# A helical minibinder against a bacterial aspartyl-tRNA amidotransferase

Target, bacterial aspartyl-tRNA amidotransferase (possibly a single domain): MDIKSTLQSDLKDALRHGEETRKSTLRMALSTIKLAEVEKGAQMDEAAYMAIIQKEIKARRESIADAEKANRPELIKQAEEEIAILQGYLPVALSQEELENLAKVAISEVGAASIREMGQVMKLLMPRLQGRATGDQASQVVRKLLQ

Starting binder, 77 residues: DSFFLAIAAELLKFLSPPQLHRLLKFLIYLVIEIEEAIEERKDSGGSGAGEEIRALRRLRRYVMRLAEAVAEEKRRR

Predicted structure:
Amino acid sequence: MDIKSTLQSDLKDALRHGEETRKSTLRMALSTIKLAEVEKGAQMDEAAYMAIIQKEIKARRESIADAEKANRPELIKQAEEEIAILQGYLPVALSQEELENLAKVAISEVGAASIREMGQVMKLLMPRLQGRATGDQASQVVRKLLQ
Amino acid sequence: DSFFLAIAAELLKFLSPPQLHRLLKFLIYLVIEIEEAIEERKDSGGSGAGEEIRALRRLRRYVMRLAEAVAEEKRRR
Repeated sequence: MDIKSTLQSDLKDALRHGEETRKSTLRMALSTIKLAEVEKGAQMDEAAYMAIIQKEIKARRESIADAEKANRPELIKQAEEEIAILQGYLPVALSQEELENLAKVAISEVGAASIREMGQVMKLLMPRLQGRATGDQASQVVRKLLQ
Repeated sequence: DSFFLAIAAELLKFLSPPQLHRLLKFLIYLVIEIEEAIEERKDSGGSGAGEEIRALRRLRRYVMRLAEAVAEEKRRR
């Protein structure tokens, strides 16, 4: 079952169980996907659905940073709840160990010995993450391994 | 149906790009509201629910066709 179909099914469940934050969050995600599809004039692939979800998560993380500066903990809590809901539609995040192993493989394939080759390592590693880790997470791990 | 959509398409030419964008977002929101109303009627299961659900499905189809027409007008520009 793809992300769009899972969102539709889960929205039905949230409506039936009166789960307001879950309902509003899933409604927003589905609305964004439907709008993008209508504007494109065609259905999108799974990678595009994941990208939309990731963009919504990123926006909420930026809102948390702003809310921290403004000392608004109620906004932080709301955004964290929404992020947790949205993360459930992405592939399971790589553990630190899994990410380190992928990074080690990429470093070995490039033959990288130093940070000088960081760009080459990242170019090989990023497609292999498939949305299970952020570029920032991956770069931190690679930097650590190459130091 | 197609006659009304043809008239709507001509009227959409009078809307600005920001107005078209806002209209499209509203229509997509409305589709989702109709889908939720359908699910609520299914859960209620009351007398006449089947006829109400069919009417809501017809409305959703019409709203969706209008949203597609708005998106087509946006693409022309």

The site is mostly helical. At one end, target Lys12, Arg16 and Arg27 accompany Leu11 and Leu15. Target Leu30, Ser31 and Lys34 form the middle, and Leu35, Val38 and Glu39 the far end. The binder lays its second helix along this surface, while its third helix reaches the far end.

Structures and effects on binding alike are computed, not measured, and reflect how a predictive model judges the interface. Each step makes substitutions in the baseline, the best binder so far, and they carry forward only if the variant ranks higher.

## The basic end and the middle

The first step puts tyrosine in place of Glu33, aspartate in place of binder Glu39 and methionine in place of Ala67. The variant ranks lower. Tyr33 touches target Arg27 without the former salt bridge, and the shorter Asp39 no longer pairs with target Lys12 and Arg16. Met67, like alanine, only grazes target Val38. Lost charge pairing may explain the decline.

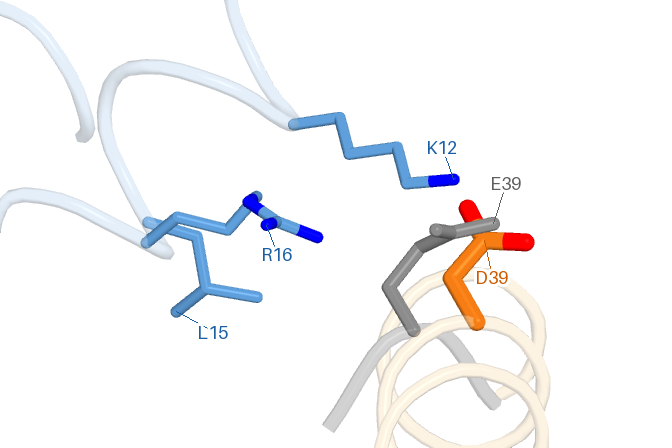
Aspartate in place of binder Glu39 near target Lys12, Leu15 and Arg16, with the old side chain gray, the new orange and the target blue. Dashes in these pictures mark polar contacts in a single prediction; the description keeps to bonds found in a majority of the models.

With leucine in place of binder Glu39 and alanine in place of Glu40, the design ranks about level. Leu39 gives up the salt bridges to target Lys12 and Arg16 but still rests against the lysine, and Ala40 loses only a marginal contact with target Leu15. Nonpolar packing may offset the missing bridges.

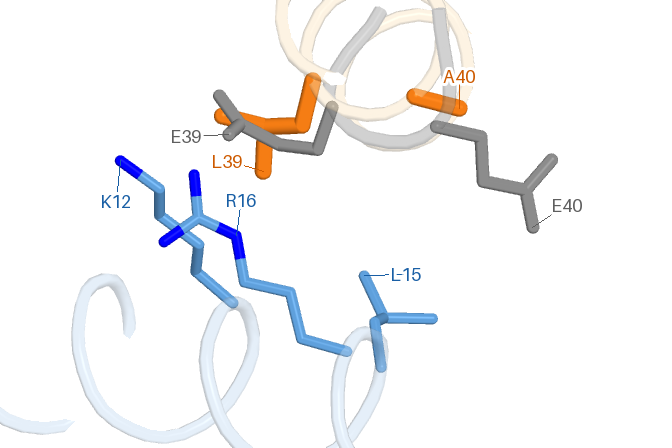
Binder Leu39 and Ala40 replace glutamates near target Lys12, Leu15 and Arg16.

Lysine in place of Glu36 and asparagine in place of Asp43 lower the rank. Lys36 sets a positive charge beside target Arg27, previously a salt-bridge partner, and Asn43 lets go of target Arg16. Binder Glu33 also loses its bridge. Removing acids and adding a base probably suits this positive surface poorly.

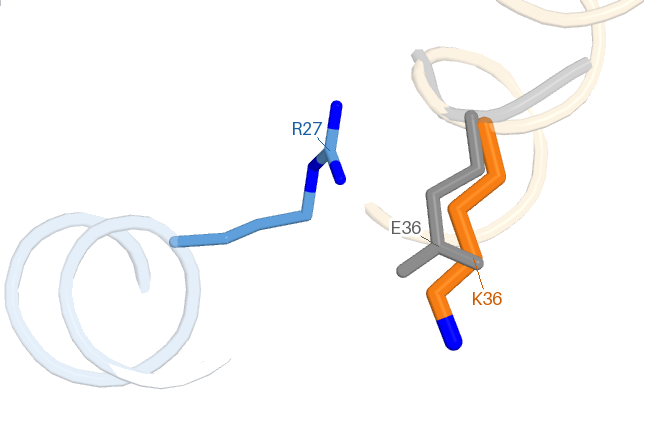
Lysine in place of Glu36 beside target Arg27, with the old binder laid onto the new pose.

Next come asparagine in place of Glu35 and arginine in place of binder Glu39, and the design ranks far lower. The original glutamates pair with target Lys34, Lys12 and Arg16. The variant cannot be placed reliably on the target, so charge repulsion is plausible but unconfirmed.

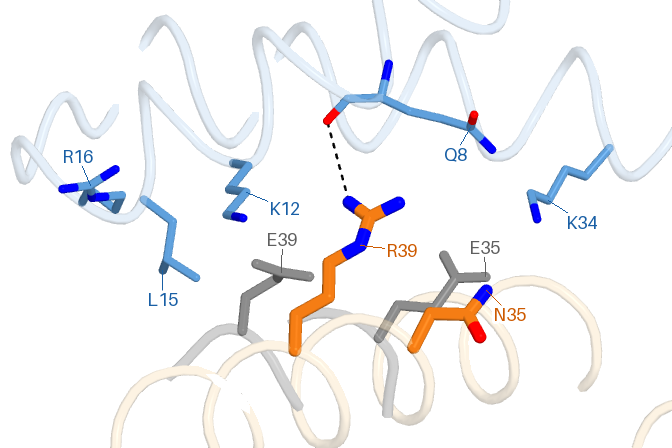
Binder Asn35 and Arg39 replace glutamates, shown with target Lys12, Arg16 and Lys34.

A variant with glycine in place of Leu24, tryptophan in place of Ile32 and lysine in place of Ala71 ranks far lower. In the baseline, Leu24 covers target Leu35, Ile32 sits against target Arg27, Ser31 and Lys34, and Ala71 meets target Val38. No dependable arrangement emerges for the variant. Lost packing, central crowding or the added charge could each contribute.

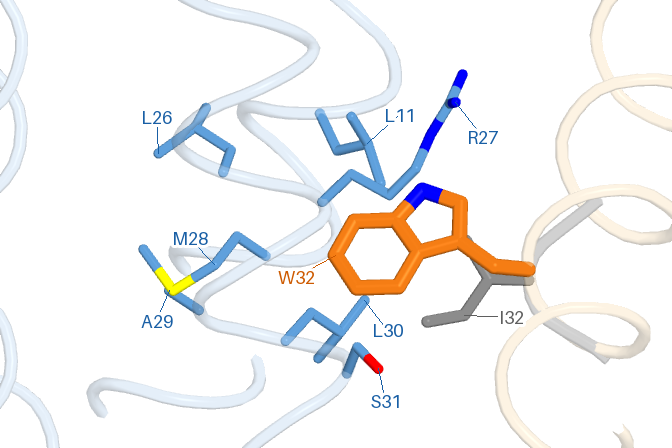
Tryptophan in place of Ile32, overlaid on the earlier pose near target Arg27, Leu30 and Ser31.

Isoleucine in place of Glu36, together with methionine in place of binder Glu39, ranks higher and becomes the baseline. Both positions give up salt bridges. Ile36 keeps touching target Leu15 and Arg27 and adds Leu11, while Met39 lies against target Lys12 and Leu15. Binder Val31 also gains contact with target Lys34. Covering the leucines among these basic residues appears to be worth more than the lost charge pairs.

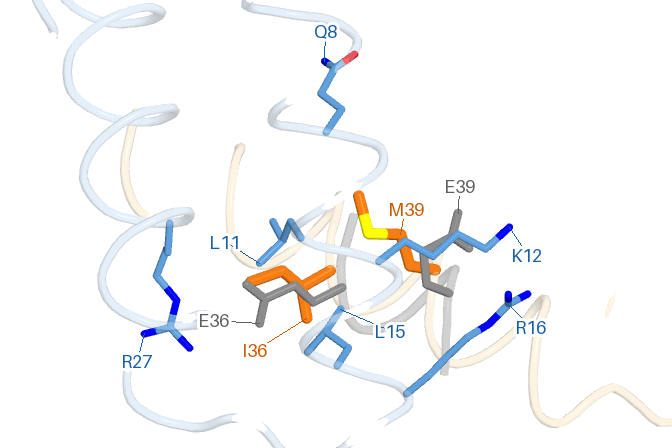
Binder Ile36 and Met39 replace glutamates near target Leu11, Lys12, Leu15 and Arg27.

## The central contacts and their neighbours

With leucine in place of Ile28 and arginine in place of Glu40, the rank falls sharply. Leu28 retains target Lys34, Leu35 and Val38 but leaves Ser31, and Arg40 settles on target Leu15. Meanwhile Met39 loses that leucine, and Ile36 loses target Arg27. Either altered branching or a new positive charge at the basic end could be responsible.

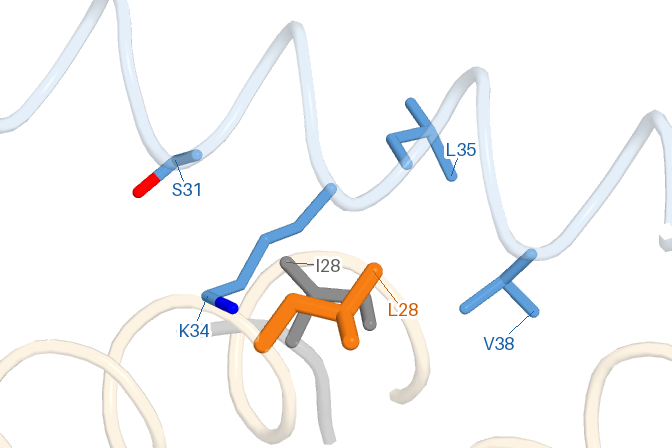
Leucine in place of Ile28 near target Ser31, Lys34, Leu35 and Val38.

Valine in place of Ile28 and aspartate in place of Glu33 raise the rank, and both carry forward. Val28 holds target Lys34, Leu35 and Val38 while leaving Ser31, and Asp33 preserves the bridge to target Arg27. Binder Tyr29 now reaches target Ser31 and binder Met64 reaches target Val38, although some contacts lapse, including the Glu35 bridge to target Lys34. Valine keeps isoleucine's branching next to the backbone, and the shorter side chains may let their neighbours approach.

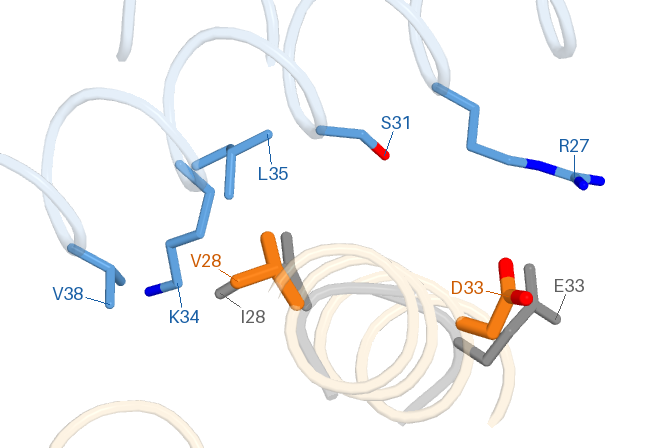
Binder Val28 and Asp33 replace isoleucine and glutamate near target Arg27, Lys34, Leu35 and Val38.

Glutamate in place of both Asp33 and Ile36 ranks far lower. Each glutamate pairs with target Arg27, but position 36 loses target Leu11 and Val28 loses target Val38. The added charge pairing apparently cannot make up for that nonpolar contact.

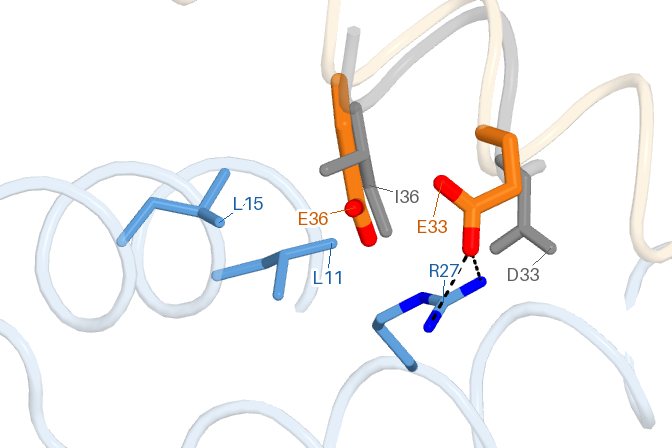
Glutamates in place of Asp33 and Ile36 near target Leu11, Leu15 and Arg27.

The next step puts leucine in place of Ile32 and isoleucine in place of Met64, and it ranks far lower. Leu32 keeps target Leu30 and Ser31 but trades Lys34 for Arg27, while Ile64 no longer reaches target Val38. Both substitutions preserve hydrophobic character, which suggests that shape and reach matter.

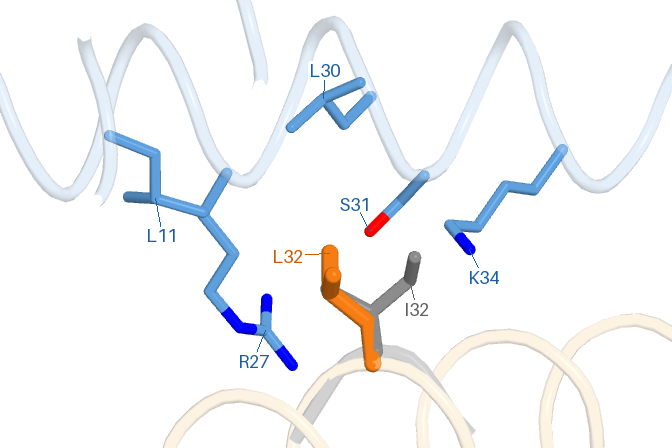
Leucine in place of Ile32 near target Arg27, Leu30, Ser31 and Lys34.

Tyrosine in place of both Val28 and Glu40 sends the rank far down. In the baseline, Val28 fits against target Lys34, Leu35 and Val38, and Glu40 only skims target Leu15. A ring may be too bulky at position 28, but the modelled complex is too uncertain to show this.

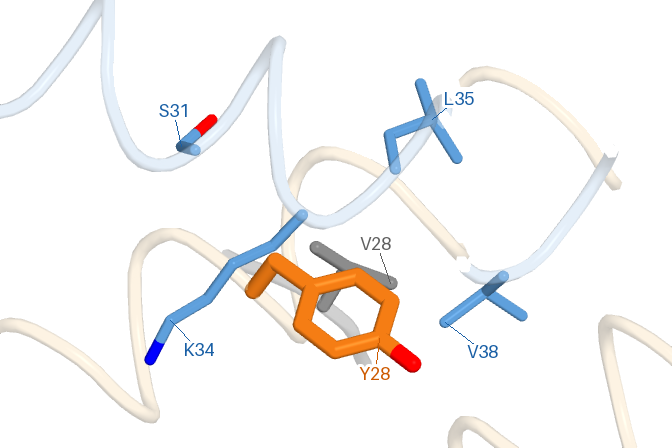
Tyrosine in place of Val28, shown with target Lys34, Leu35 and Val38.

With proline in place of Val28 and glutamate in place of Asp33, the design ranks far lower. Glu33 maintains the bridge to target Arg27, but Pro28 loses target Val38 and Ile32 shifts from target Lys34 to Arg27. Proline lacks a backbone hydrogen-bond donor and may distort the second helix.

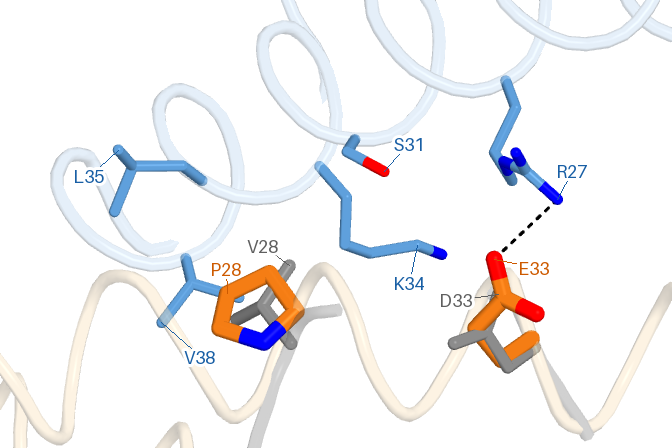
Binder Pro28 and Glu33 replace valine and aspartate near target Arg27, Lys34, Leu35 and Val38.

## Along the helices to either end

Threonine in place of Leu24, glycine in place of Ala67 and leucine in place of Ala71 together rank far lower. Thr24 only brushes target Leu35, which leucine covers. Leu71 still meets target Val38, but Met64 and Arg75 lose their hold on it, and Lys74 loses its bridge to target Glu39. The third helix seems to sit less snugly, though no single cause is isolated.

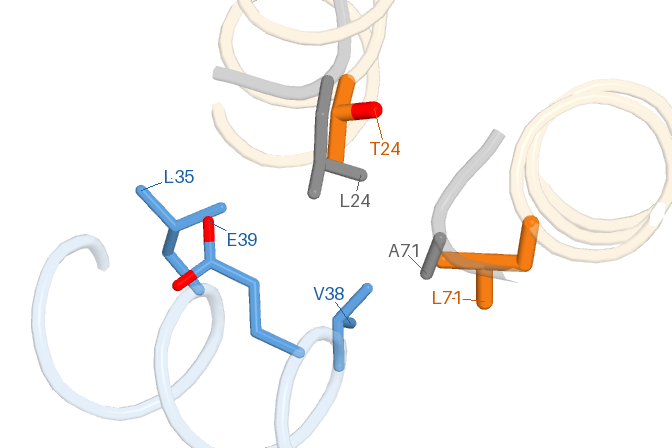
Binder Thr24 and Leu71 replace leucine and alanine near target Leu35, Val38 and Glu39.

Methionine in place of Ile32 and leucine in place of Asp43 leave the rank essentially unchanged. Flexible Met32 reproduces the contacts with target Leu30, Ser31 and Lys34. Leu43 exchanges a salt bridge to target Arg16 for packing against that arginine and target Leu15, apparently an even trade.

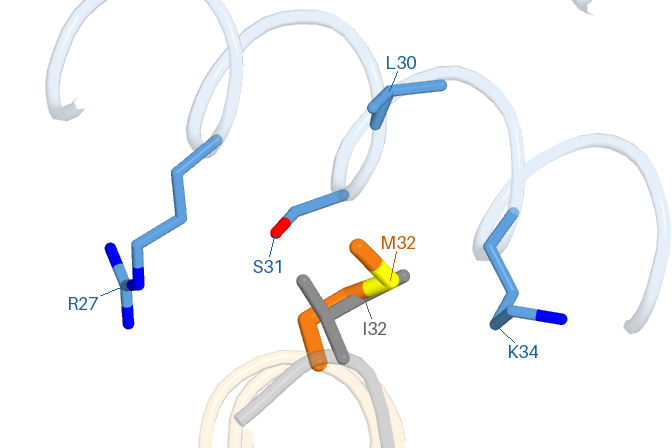
Methionine in place of Ile32 near target Leu30, Ser31 and Lys34.

Another step puts tyrosine in place of His21, proline in place of Val31 and glutamate in place of Asp43. It ranks far lower. Tyr21 gains target Leu35, but Pro31 loses a faint contact with target Lys34, and Glu43 touches target Arg16 without bridging. Ile36 and Met64 also lose target Leu11 and Val38, respectively, as might follow if proline bends the helix.

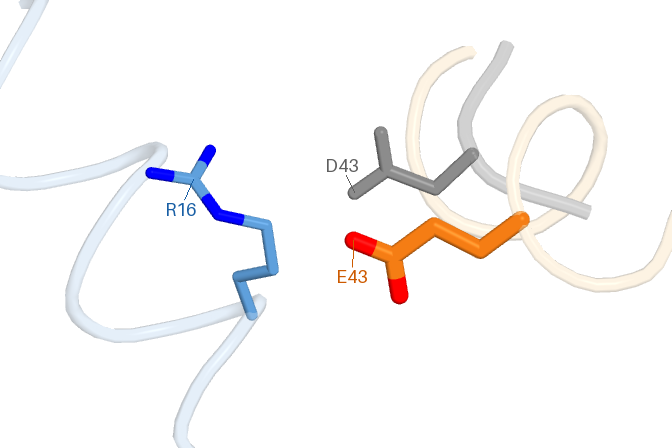
Glutamate in place of Asp43 beside target Arg16.

Phenylalanine in place of Leu24 and methionine in place of Lys25 give a much lower rank. Phe24 adds target Val38 to leucine's contacts, and Met25 closes on target Leu35, while Val28 loses target Val38. These contacts do not readily explain so large a fall.

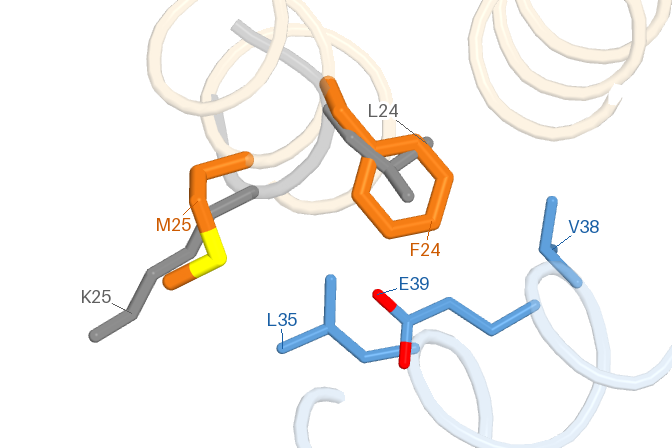
Binder Phe24 and Met25 replace leucine and lysine near target Leu35, Val38 and Glu39.

With aspartate in place of Tyr29, glutamate in place of Lys42 and isoleucine in place of Asp43, the design ranks higher and becomes the baseline. Asp29 turns a packing contact with target Ser31 into a hydrogen bond. Glu42 pairs with target Lys12, where the binder's lysine has no stable partner. Ile43 gives up a salt bridge to lie across target Lys12, Leu15 and Arg16, and Val28 slips off target Val38. The combination plausibly covers more nonpolar surface while keeping an acid at the rim, although the individual contributions are unresolved.

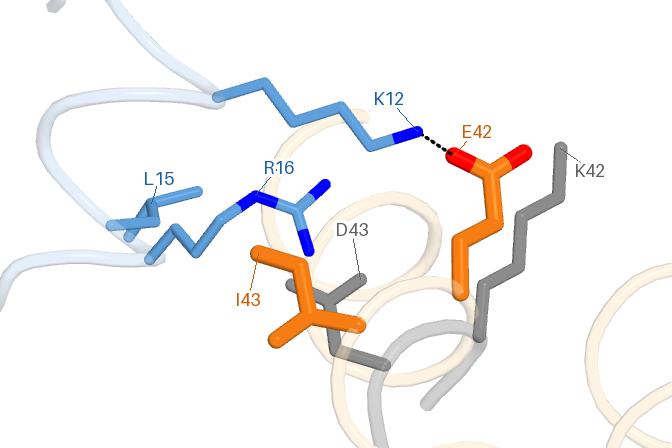
Binder Glu42 and Ile43 replace lysine and aspartate near target Lys12, Leu15 and Arg16.

## The polar contacts of the third helix

Glutamate in place of Asp33 and asparagine in place of Lys74 rank about level with the baseline. Glu33 keeps the bridge to target Arg27, while Asn74 drops the one to target Glu39. This tolerance suggests that the earlier falls involving Glu33 owe more to the accompanying Glu36 or Pro28.

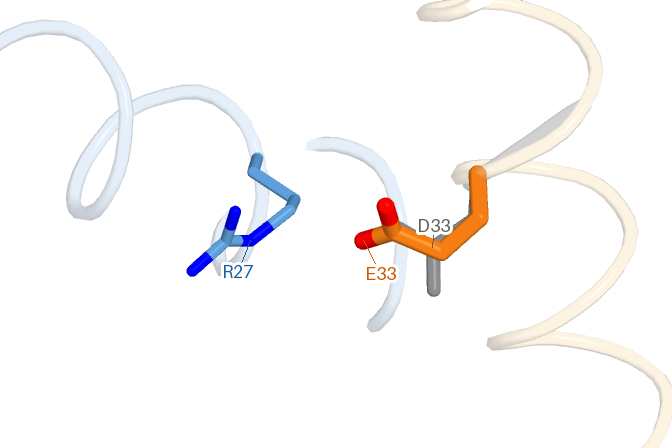
Glutamate in place of Asp33 beside target Arg27.

The rank scarcely moves with histidine in place of Lys74 and tyrosine in place of Arg75. His74 loses the bridge to target Glu39, and Leu24 also parts from that residue. Whereas Arg75 hydrogen-bonds to the backbone of target Val38 and Glu39, Tyr75 leans on that glutamate and hydrogen-bonds to it. This edge appears to accept several arrangements.

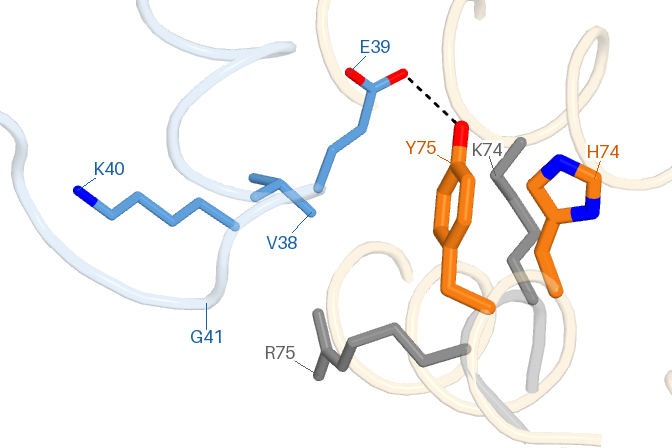
Binder His74 and Tyr75 replace lysine and arginine near target Val38, Glu39, Lys40 and Gly41.

## The whole interface

The best design carries Val28, Asp29, Asp33, Ile36, Met39, Glu42 and Ile43. It ranks far higher than the starting binder, and its interface is predicted with confidence.

Final binder: DSFFLAIAAELLKFLSPPQLHRLLKFLVDLVIDIEIAIMEREISGGSGAGEEIRALRRLRRYVMRLAEAVAEEKRRR

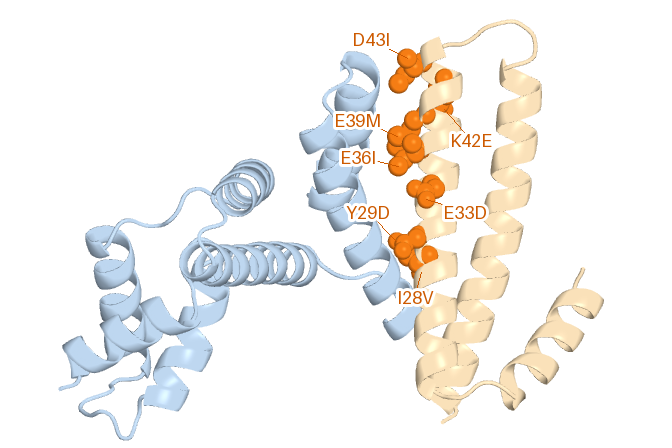
The final complex, with the target pale blue, the binder pale orange and side chains that differ from the start as orange spheres.

The predictions favor an aliphatic stripe along the binder's second helix. Ile36, Met39 and Ile43 cover target Leu11, Leu15 and the adjoining basic side chains. Isoleucine, or apparently methionine, suits position 32 against target Leu30, Ser31 and Lys34. Compact, branched Val28 and the larger Leu24 meet target Leu35, while the third helix brings long Met64 and small Ala71 to target Val38.

Acids are favored alongside the stripe, where binder Asp29, Asp33, Glu35 and Glu42 engage target Ser31, Arg27, Lys34 and Lys12, respectively. Binder positions 74 and 75 look permissive.

Because the substitutions come in groups, the cautions are inferences. The predictions disfavor positive charges facing the basic end, a return to glutamate at binder position 36, proline within the second helix, aromatic bulk at 24, 28 or 32, and small residues at 24. Even leucine in place of isoleucine at 28 or 32 deserves care, since the middle of this site seems to select for shape as well as hydrophobicity.